The target is the phosphohistidine phosphatase SixA from Boudabousia liubingyangii.

Target sequence: MCDMRNTIVLVRHSTAERFSANGDLGRALTPEGQEQAIELGKLLVKELGPSVDCLVASHAVRAQETADAIGQNLKIENLWMDRAIYDSDVDSLREIVHSCERKTLVIVGHEPTISVFAAALICDDCPGRELVYGGVPTASAIVLKTDLPFDQVCCGSCDLEAFLHAEIG

Starting binder: MRKVIYPEGVSEEEIEFVEYYLKNEDYFIKKYGDDDLYYFLFEETEDGNLRYKSNNKILREFIALMADDFEEYLQ

Structure prediction before any mutation:
């Protein structure tokens, strides 16, 4: 079934090592986290079909590795990194959405920013809106749909289509 | 015994959350699977204490969304 609605997918990176010699930015996925992220990619294929137009990830190692692992199963037409996702600025995430000129956009980021942005976008009356309250586990994907052009997306303008989570192990 | 250094204007709710988080760090790591929140909340000072990084709007919104969970674990 073809869904013509614009799609935003907010992803929290997969499970990472607790420490890194290179600080927080250098924390890599655990072996289990790599398997989680590959599984999340399979869940995304089932939900969205075989490809998405764009994926932008935080420049943190764990987010890049999550994006790469997702990409093993989900074809990503255009993949890039944006450090603004790491800086935990909701306005920066909004600007990423507003600048998208395609139909499907995946953002790979961090808590608490992913869940706060999701809660802001999801319509107040949407069933399941509470699933993002209190944060989301690693390797979660929040699938949002909107009838608006991306440059008009604002608070409350998206429907929550699905909440996906890849279990550890 | 690490001390937390707060900038001016930090709300009582933020301080309560930070104290709750530090008392329950293992719980948060187990529940959320990662140290994102630690590195979001703090910079470490040279003498081993913690500086609460900012009067951050995102954190206040996150705390508000957690209200039921936060109240439960304040028991």
């Amino acid at each position: 079934m073809c869904d013509m609605r614009n799609t935003i997918v907010l992803v929290r990176h997969s499970t990472a090592e607790r420490f890194s010699a290179n600080g927080d930015l250098g924390r890599a996925l655990t072996p289990e986290g790599q398997e989680q992220a590959i599984e999340l990619g399979k869940l995304l294929v089932k939900e969205l079909g075989p490809s998405v137009d764009c994926l932008v990830a935080s420049h943190a190692v764990r987010a890049q590795e999550t994006a790469d692992a997702i990409g093993q199963n989900l074809k990503i037409e255009n993949l890039w990194m944006d450090r603004a996702i790491y800086d935990s600025d909701v306005d920066s995430l909004r600007e990423i959405v507003h600048s998208c000129e395609r139909k499907t956009l995946v953002i790979v980021g961090h808590e608490p920013t992913i869940s706060v942005f999701a809660a802001a976008l999801i319509c107040d009356d949407c069933p399941g809106r509470e699933l993002v309250y209190g944060g989301v586990p690693t390797a979660s994907a929040i699938v949002l749909k909107t009838d608006l052009p991306f440059d008009q997306v604002c608070c409350g303008s998206c429907d929550l289509e699905a909440f996906l989570h890849a279990e550890i192990g | 015994m690490r001390k937390v250094i707060y900038p001016e204007g930090v709300s009582e709710e933020e301080i309560e959350f930070v104290e709750y988080y530090l008392k329950n760090e293992d719980y948060f790591i187990k529940k959320y699977g990662d140290d994102d929140l630690y590195y979001f909340l703090f910079e470490e000072t040279e003498d081993g204490n913690l500086r609460y990084k900012s009067n951050n709007k995102i954190l206040r919104e996150f705390i508000a969304l957690m209200a039921d969970d936060f109240e439960e674990y304040l028991q």

Every structure and change in binding described here is a computational prediction, not an observation.

Our first trial is I58V. Ile58, in the binder's third helix, rests against the target's Asp89, Val90, Pro112 and Val116. After I58V, the binder is predicted to hold the target more tightly than the starting design does. Valine keeps Asp89 and Pro112 and lets go of the others. Contact counts for less than fit, perhaps, with the shorter side chain letting the helix settle more easily. This design becomes the incumbent, the best so far, on which we build.

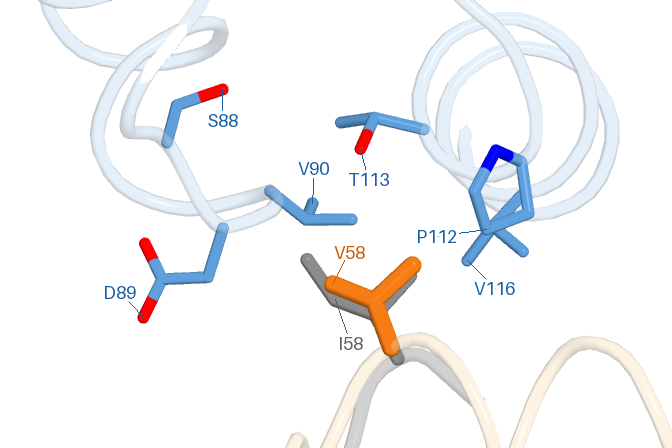
I58V beside the target's Asp89, Val90, Pro112 and Val116, with the old side chain gray, the new one orange and target residues blue. Throughout, dashed lines are the polar contacts of just the one model drawn; some don't hold up in repeat predictions, and the text doesn't count them.

Trial two is I29F+D69E. Ile29, in the first helix, only grazes the target's Arg18, and Asp69, in the third, has no lasting contact. On this prediction, the pair would make binding stronger. Phe29 lies against Arg18, while Glu69 stays free. The binder's Leu37 also reaches the target's Pro112, and its Tyr39 loses a hydrogen bond to the Arg18 backbone. Aromatic rings pair well with arginine, which may explain the gain, though neither mutation is tested alone. Both are carried forward.

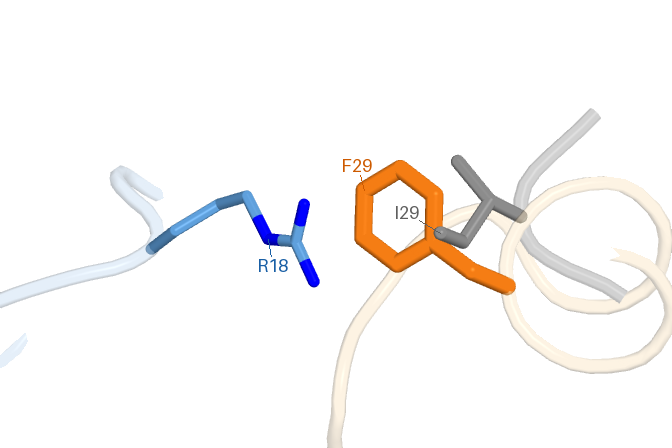
I29F next to the target's Arg18.

Next is K31I+V58F+F62M. Lys31, in the first helix, brushes the target's Gly134. Val58 now touches Asp89 and Val116, and Phe62, a turn further along, covers Pro112, Val116 and Gly134. If the binder takes on these mutations, its engagement will likely be severely impaired. The model cannot place it reliably, so we have no new contacts to read. Crowding at 58 would fit the earlier preference for valine, but losing the ring at 62 could matter as much. The incumbent stays.

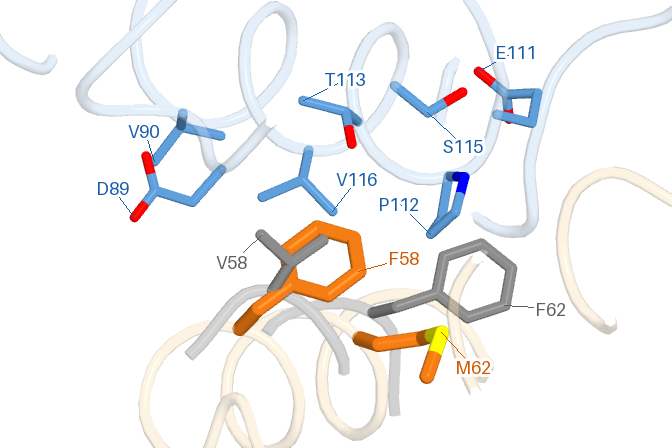
V58F and F62M near the target's Asp89, Val90, Pro112 and Val116.

Trial four is E61Q, at a third-helix glutamate that leans on the target's Val116. The mutant's predicted binding is essentially preserved. Glutamine makes the same contact, suggesting that the side chain's length matters here more than its charge. We keep the incumbent.

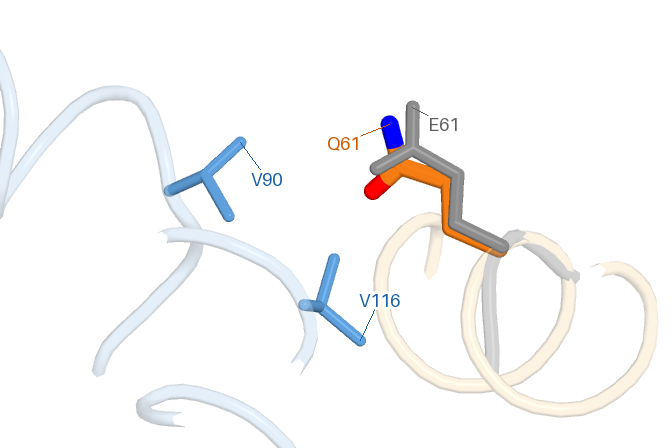
E61Q with the target's Val90 and Val116.

Now take K31I+Y32H+D34Q. Lys31 skims the target's Gly134. Its neighbor Tyr32 lies over Gly134 and Gly135, hydrogen-bonds to the Gly134 backbone, and uses its own backbone to bond to Arg12. Asp34, in the following loop, forms a salt bridge with the target's Arg27. This combination makes predicted binding far weaker, and no trustworthy pose emerges. Neutralizing the aspartate and shrinking the ring are both plausible costs, but we cannot separate them from K31I. All are discarded.

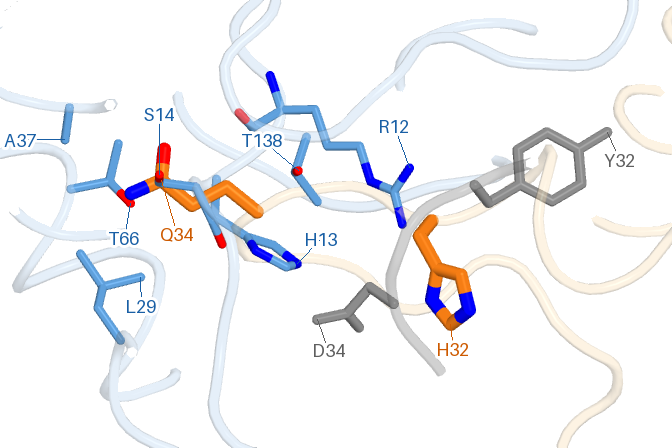
Y32H and D34Q, overlaid on the earlier design's pose, with target residues including Arg12, His13 and Thr138.

Trial six is K31H+F62Y+L65I. Lys31 is at the fringe of the target's Gly134, Phe62 covers Pro112, Val116 and Gly134, and Leu65, in the third helix, meets Val116, Ala119 and Tyr133. The computed outcome is a less stable complex. His31 makes no persistent contact. Tyr62 keeps the old partners and adds a hydrogen bond to the Gly134 backbone, while Ile65 trades Val116 for Ser115. The new bond may not repay the cost of burying a hydroxyl, or isoleucine may fit less well. The incumbent stands.

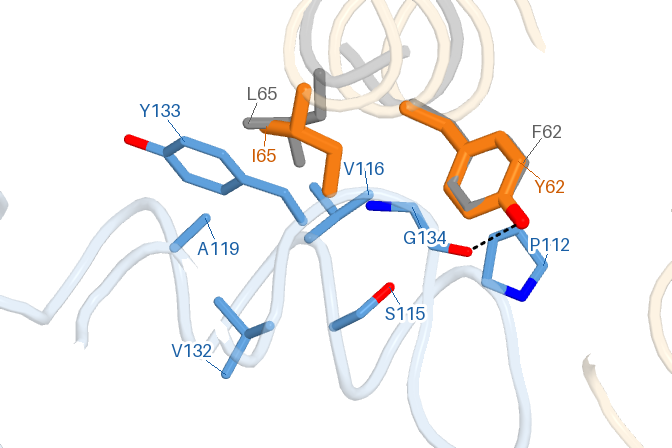
F62Y and L65I against the target's Pro112, Ser115, Val116, Ala119, Tyr133 and Gly134.

We turn to Y32N+D36R+F62Y. Tyr32 sits at the target's Arg12, Gly134 and Gly135, and Phe62 on the Pro112 and Val116 patch. Asp36, in the second helix, forms salt bridges with the target's Arg12, Arg27 and Arg62, and hydrogen-bonds to His13 and the Glu111 backbone. After these mutations, the binder is expected to hold on more loosely than the incumbent does. Arg36 retains only the Glu111 bond, and the pose shifts, with the binder's Asp34 switching from Arg27 to Arg12. Asn32 keeps the hydrogen bonds but packs less, and Tyr62 bonds to Gly134 while leaving Pro112. A positive charge aimed at a cluster of arginines is the likeliest problem. Nothing is kept.

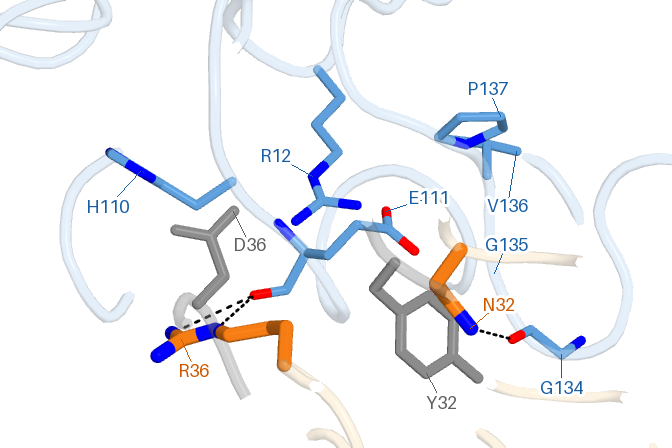
Y32N and D36R near the target's Arg12, His110, Glu111, Gly134 and Gly135.

Trial eight is D35A+E61F+F62I. The loop residue Asp35 has a salt bridge to the target's Arg18, Glu61 touches Val116, and Phe62 spans Pro112, Val116 and Gly134. On this prediction, the set would make binding much weaker. The model finds no convincing arrangement for the complex. A lost charge pair, extra bulk at 61 and a missing ring at 62 could each contribute. We stay with the incumbent.

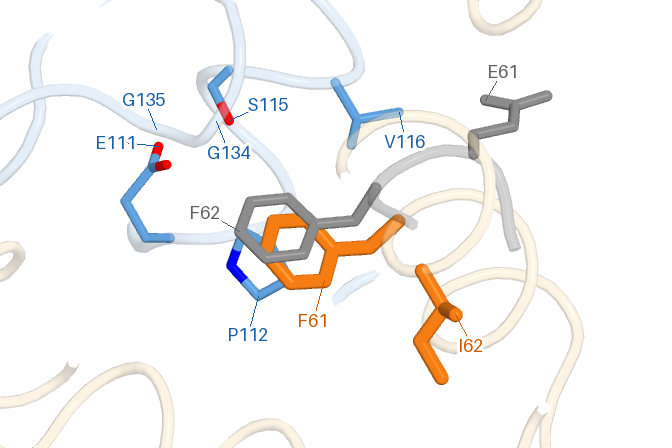
E61F and F62I, overlaid on the earlier design's pose, near the target's Pro112, Ser115, Val116 and Gly134.

Then comes Y32M+D36F+F62L. Tyr32 covers the target's Gly134 and Gly135, Asp36 engages the arginine cluster and His13, and Phe62 lies on Pro112, Val116 and Gly134. With these mutations, engagement will likely be badly impaired. Again the binder's placement is uncertain. Phenylalanine cannot balance the arginines' charge, and the flat rings at 32 and 62 are gone too, so several supports probably fail together. The variant is dropped.

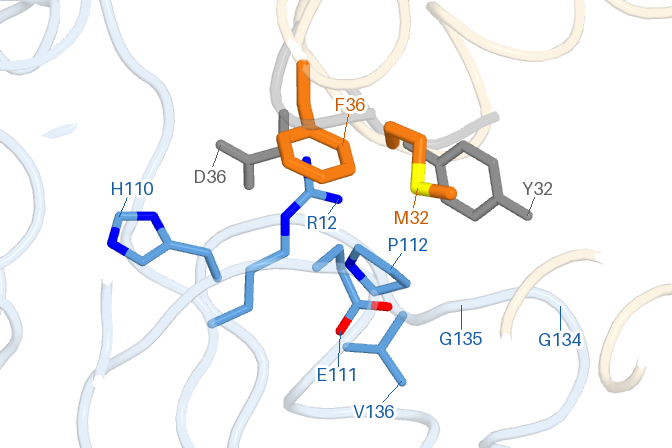
Y32M and D36F with the target's Arg12, Glu111, Pro112, Gly134 and Gly135.

Trial ten is D26E+Y32F+N56G. Asp26, in the first helix, and Asn56, in the third, have no regular partner on the target. Tyr32 rests on the glycine pair and bonds to Arg12 and Gly134. The mutant's predicted binding is enhanced. Phe32 loses the Gly134 hydrogen bond, but keeps the backbone bond to Arg12, still covers both glycines and also meets Glu111. Glu26 and Gly56 remain out of contact. The hydroxyl thus looks dispensable, although the gain could come from any of the three. This is our new incumbent.

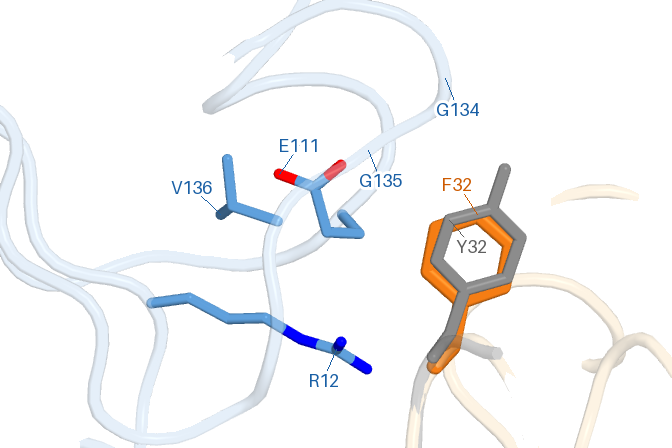
Y32F among the target's Arg12, Glu111, Gly134, Gly135 and Val136.

Next, V58I+F62Q+L65F, all in the third helix. Val58 touches the target's Val116, Phe62 covers Pro112, Val116 and Gly134, and Leu65 meets Val116, Ala119 and Tyr133. Together they make computed binding far weaker. Ile58 hardly reaches Val116. Gln62 hydrogen-bonds to Ser115 but gives up Gly134, and Phe65 retains only Tyr133. The binder's Leu59 picks up Pro112, but its Glu61 leaves Val116 and its Lys57 loses a salt bridge to Asp91. A new polar bond apparently cannot replace well-fitted hydrophobic packing. The incumbent remains.

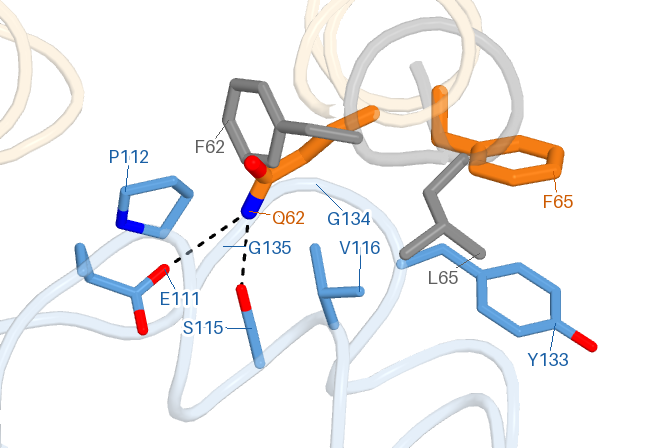
F62Q and L65F near the target's Pro112, Ser115, Val116, Tyr133 and Gly134.

Trial twelve is S11T+Y20L+Y73L, in a loop, the first helix and the third helix respectively. None of the old residues has a stable contact with the target. The predicted outcome is a more stable complex. The new residues stay clear as well. Elsewhere, the binder's Leu65 gains the target's Ser115 and a backbone-to-backbone hydrogen bond with Gly134, while Phe32 loses Gly134 and Asp36 loses Glu111. The effect is presumably indirect, and the contacts do not settle its cause. All three are carried forward.

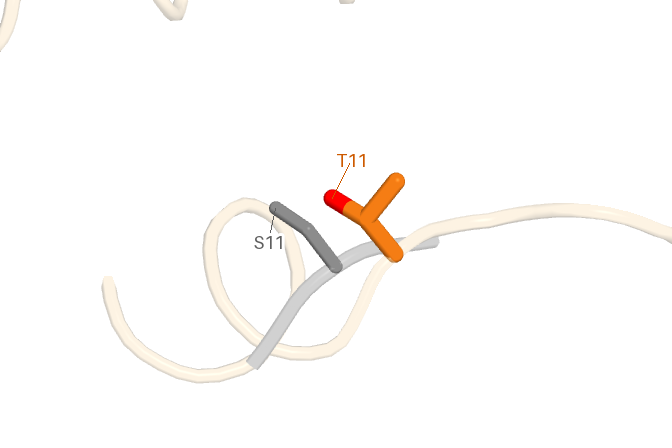
S11T, with no target residue close enough to draw.

Now K30E, which reverses a first-helix charge that has no consistent target partner. After K30E, the binder is predicted to hold on about as tightly as the incumbent does. Glu30 is equally unengaged, and the binder's Asp36 regains its touch on the target's Glu111. Charge at 30 seems to matter little, and the incumbent is unchanged.

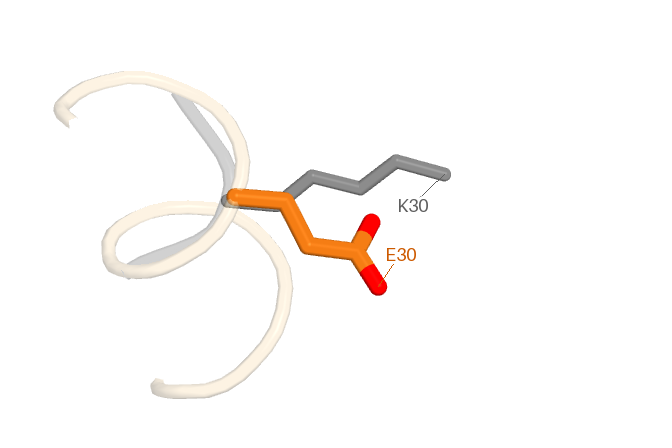
K30E, with no target residue within drawing range.

Trial fourteen is F29K+D34E+M66H. Phe29 lies against the target's Arg18, Asp34 touches His13 and pairs with Arg27, and Met66, in the third helix, rests on Gly134. On this prediction, binding would be much weaker. Lys29 brings a positive charge close to Arg18, Glu34 loses the salt bridge and merely grazes Arg18, and His66 moves to Tyr133. The binder's Leu65 loses Val116 and its bond to Gly134. New links, including one from the binder's Lys57 to Asp89, do not compensate. Repulsion and a misplaced carboxylate are reasonable suspects. We keep the incumbent.

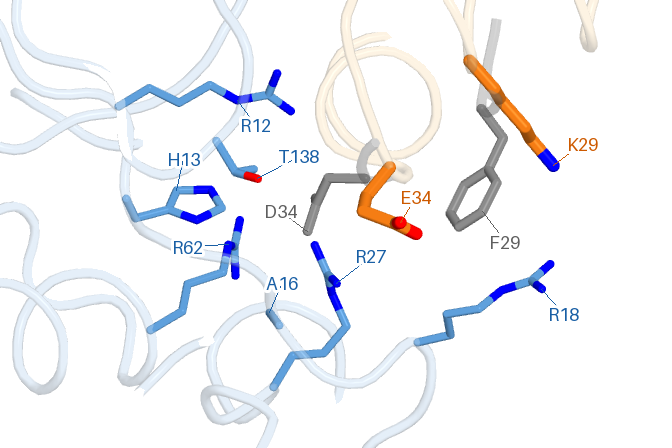
F29K and D34E near the target's Arg12, His13, Arg18 and Arg27.

Consider E25Q+K30E+F70I. Glu25 and Lys30, in the first helix, and Phe70, in the third, all lack sustained contact with the target. If the binder takes these on, its engagement will likely be enhanced. The replacements make no lasting contacts either, so the interface offers no explanation. Since K30E alone was neutral, the gain probably involves E25Q or F70I. All three join the incumbent.

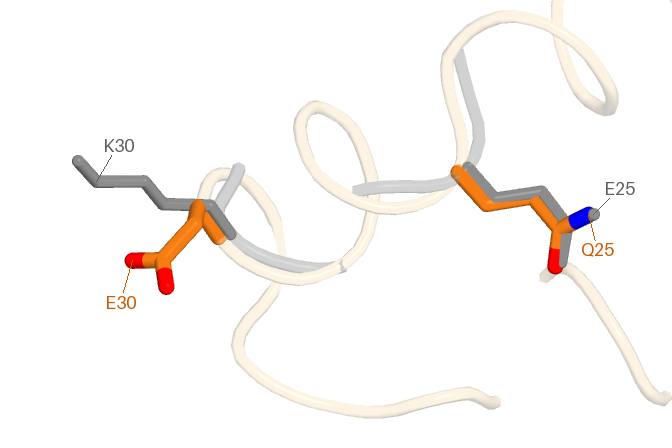
E25Q and K30E, with no target residue near enough to show.

Trial sixteen is L37I+Y52M+A64P. Leu37, in the second helix, touches the target's Pro112, while Tyr52, in the second strand, and Ala64, in the third helix, are not in regular contact. The mutant's predicted binding is sharply diminished, with no dependable pose. Proline tends to break helices, and here it lands between the binder's Phe62 and Leu65, though the other mutations may contribute. The variant is rejected.

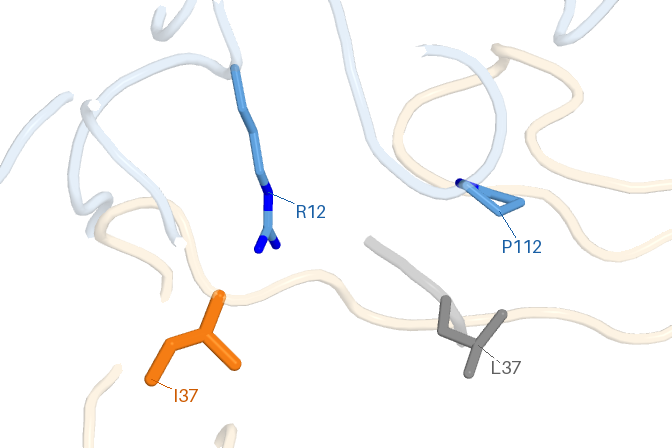
L37I, overlaid on the earlier design's pose, with the target's Arg12 and Pro112.

The best design overall is therefore the one from trial fifteen, carrying S11T+Y20L+E25Q+D26E+I29F+K30E+Y32F+N56G+I58V+D69E+F70I+Y73L. Its interface is modelled with confidence, and it is predicted to bind far better than the start.

Final binder: MRKVIYPEGVTEEEIEFVELYLKNQEYFFEKFGDDDLYYFLFEETEDGNLRYKSNGKVLREFIALMADEIEELLQ

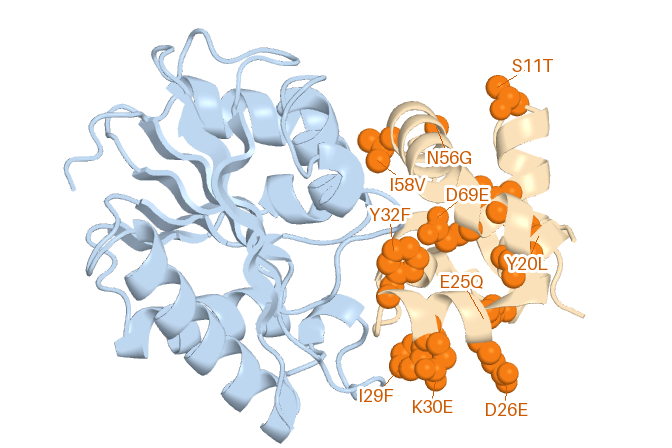
The final complex, with the target pale blue, the binder pale orange and the side chains that differ from the start as orange spheres.

So what does this target want? The predictions favor acidic residues facing its arginines: the binder's Asp36 against Arg12, Arg27 and Arg62, Asp34 against Arg27, and Asp35 against Arg18. They favor flat rings too, with Phe29 on the target's Arg18 and Phe32 over Gly134 and Gly135.

On the hydrophobic side, the favored design puts its Leu37, Phe40 and Phe62 around the target's Pro112, its Phe62 and Leu65 on Val116, and its Met66 on Gly134. Binder position 58 prefers valine to isoleucine, even though it ends without a firm contact, and 61 accepts glutamate or glutamine.

The predictions argue against positive charge at binder position 29 or 36, against replacing the loop aspartates or Leu65, and against proline within the third helix. Every variant that replaces Phe62 fares worse, even when it adds a hydrogen bond. These warnings all come from combined mutations, so they are less certain for any single residue.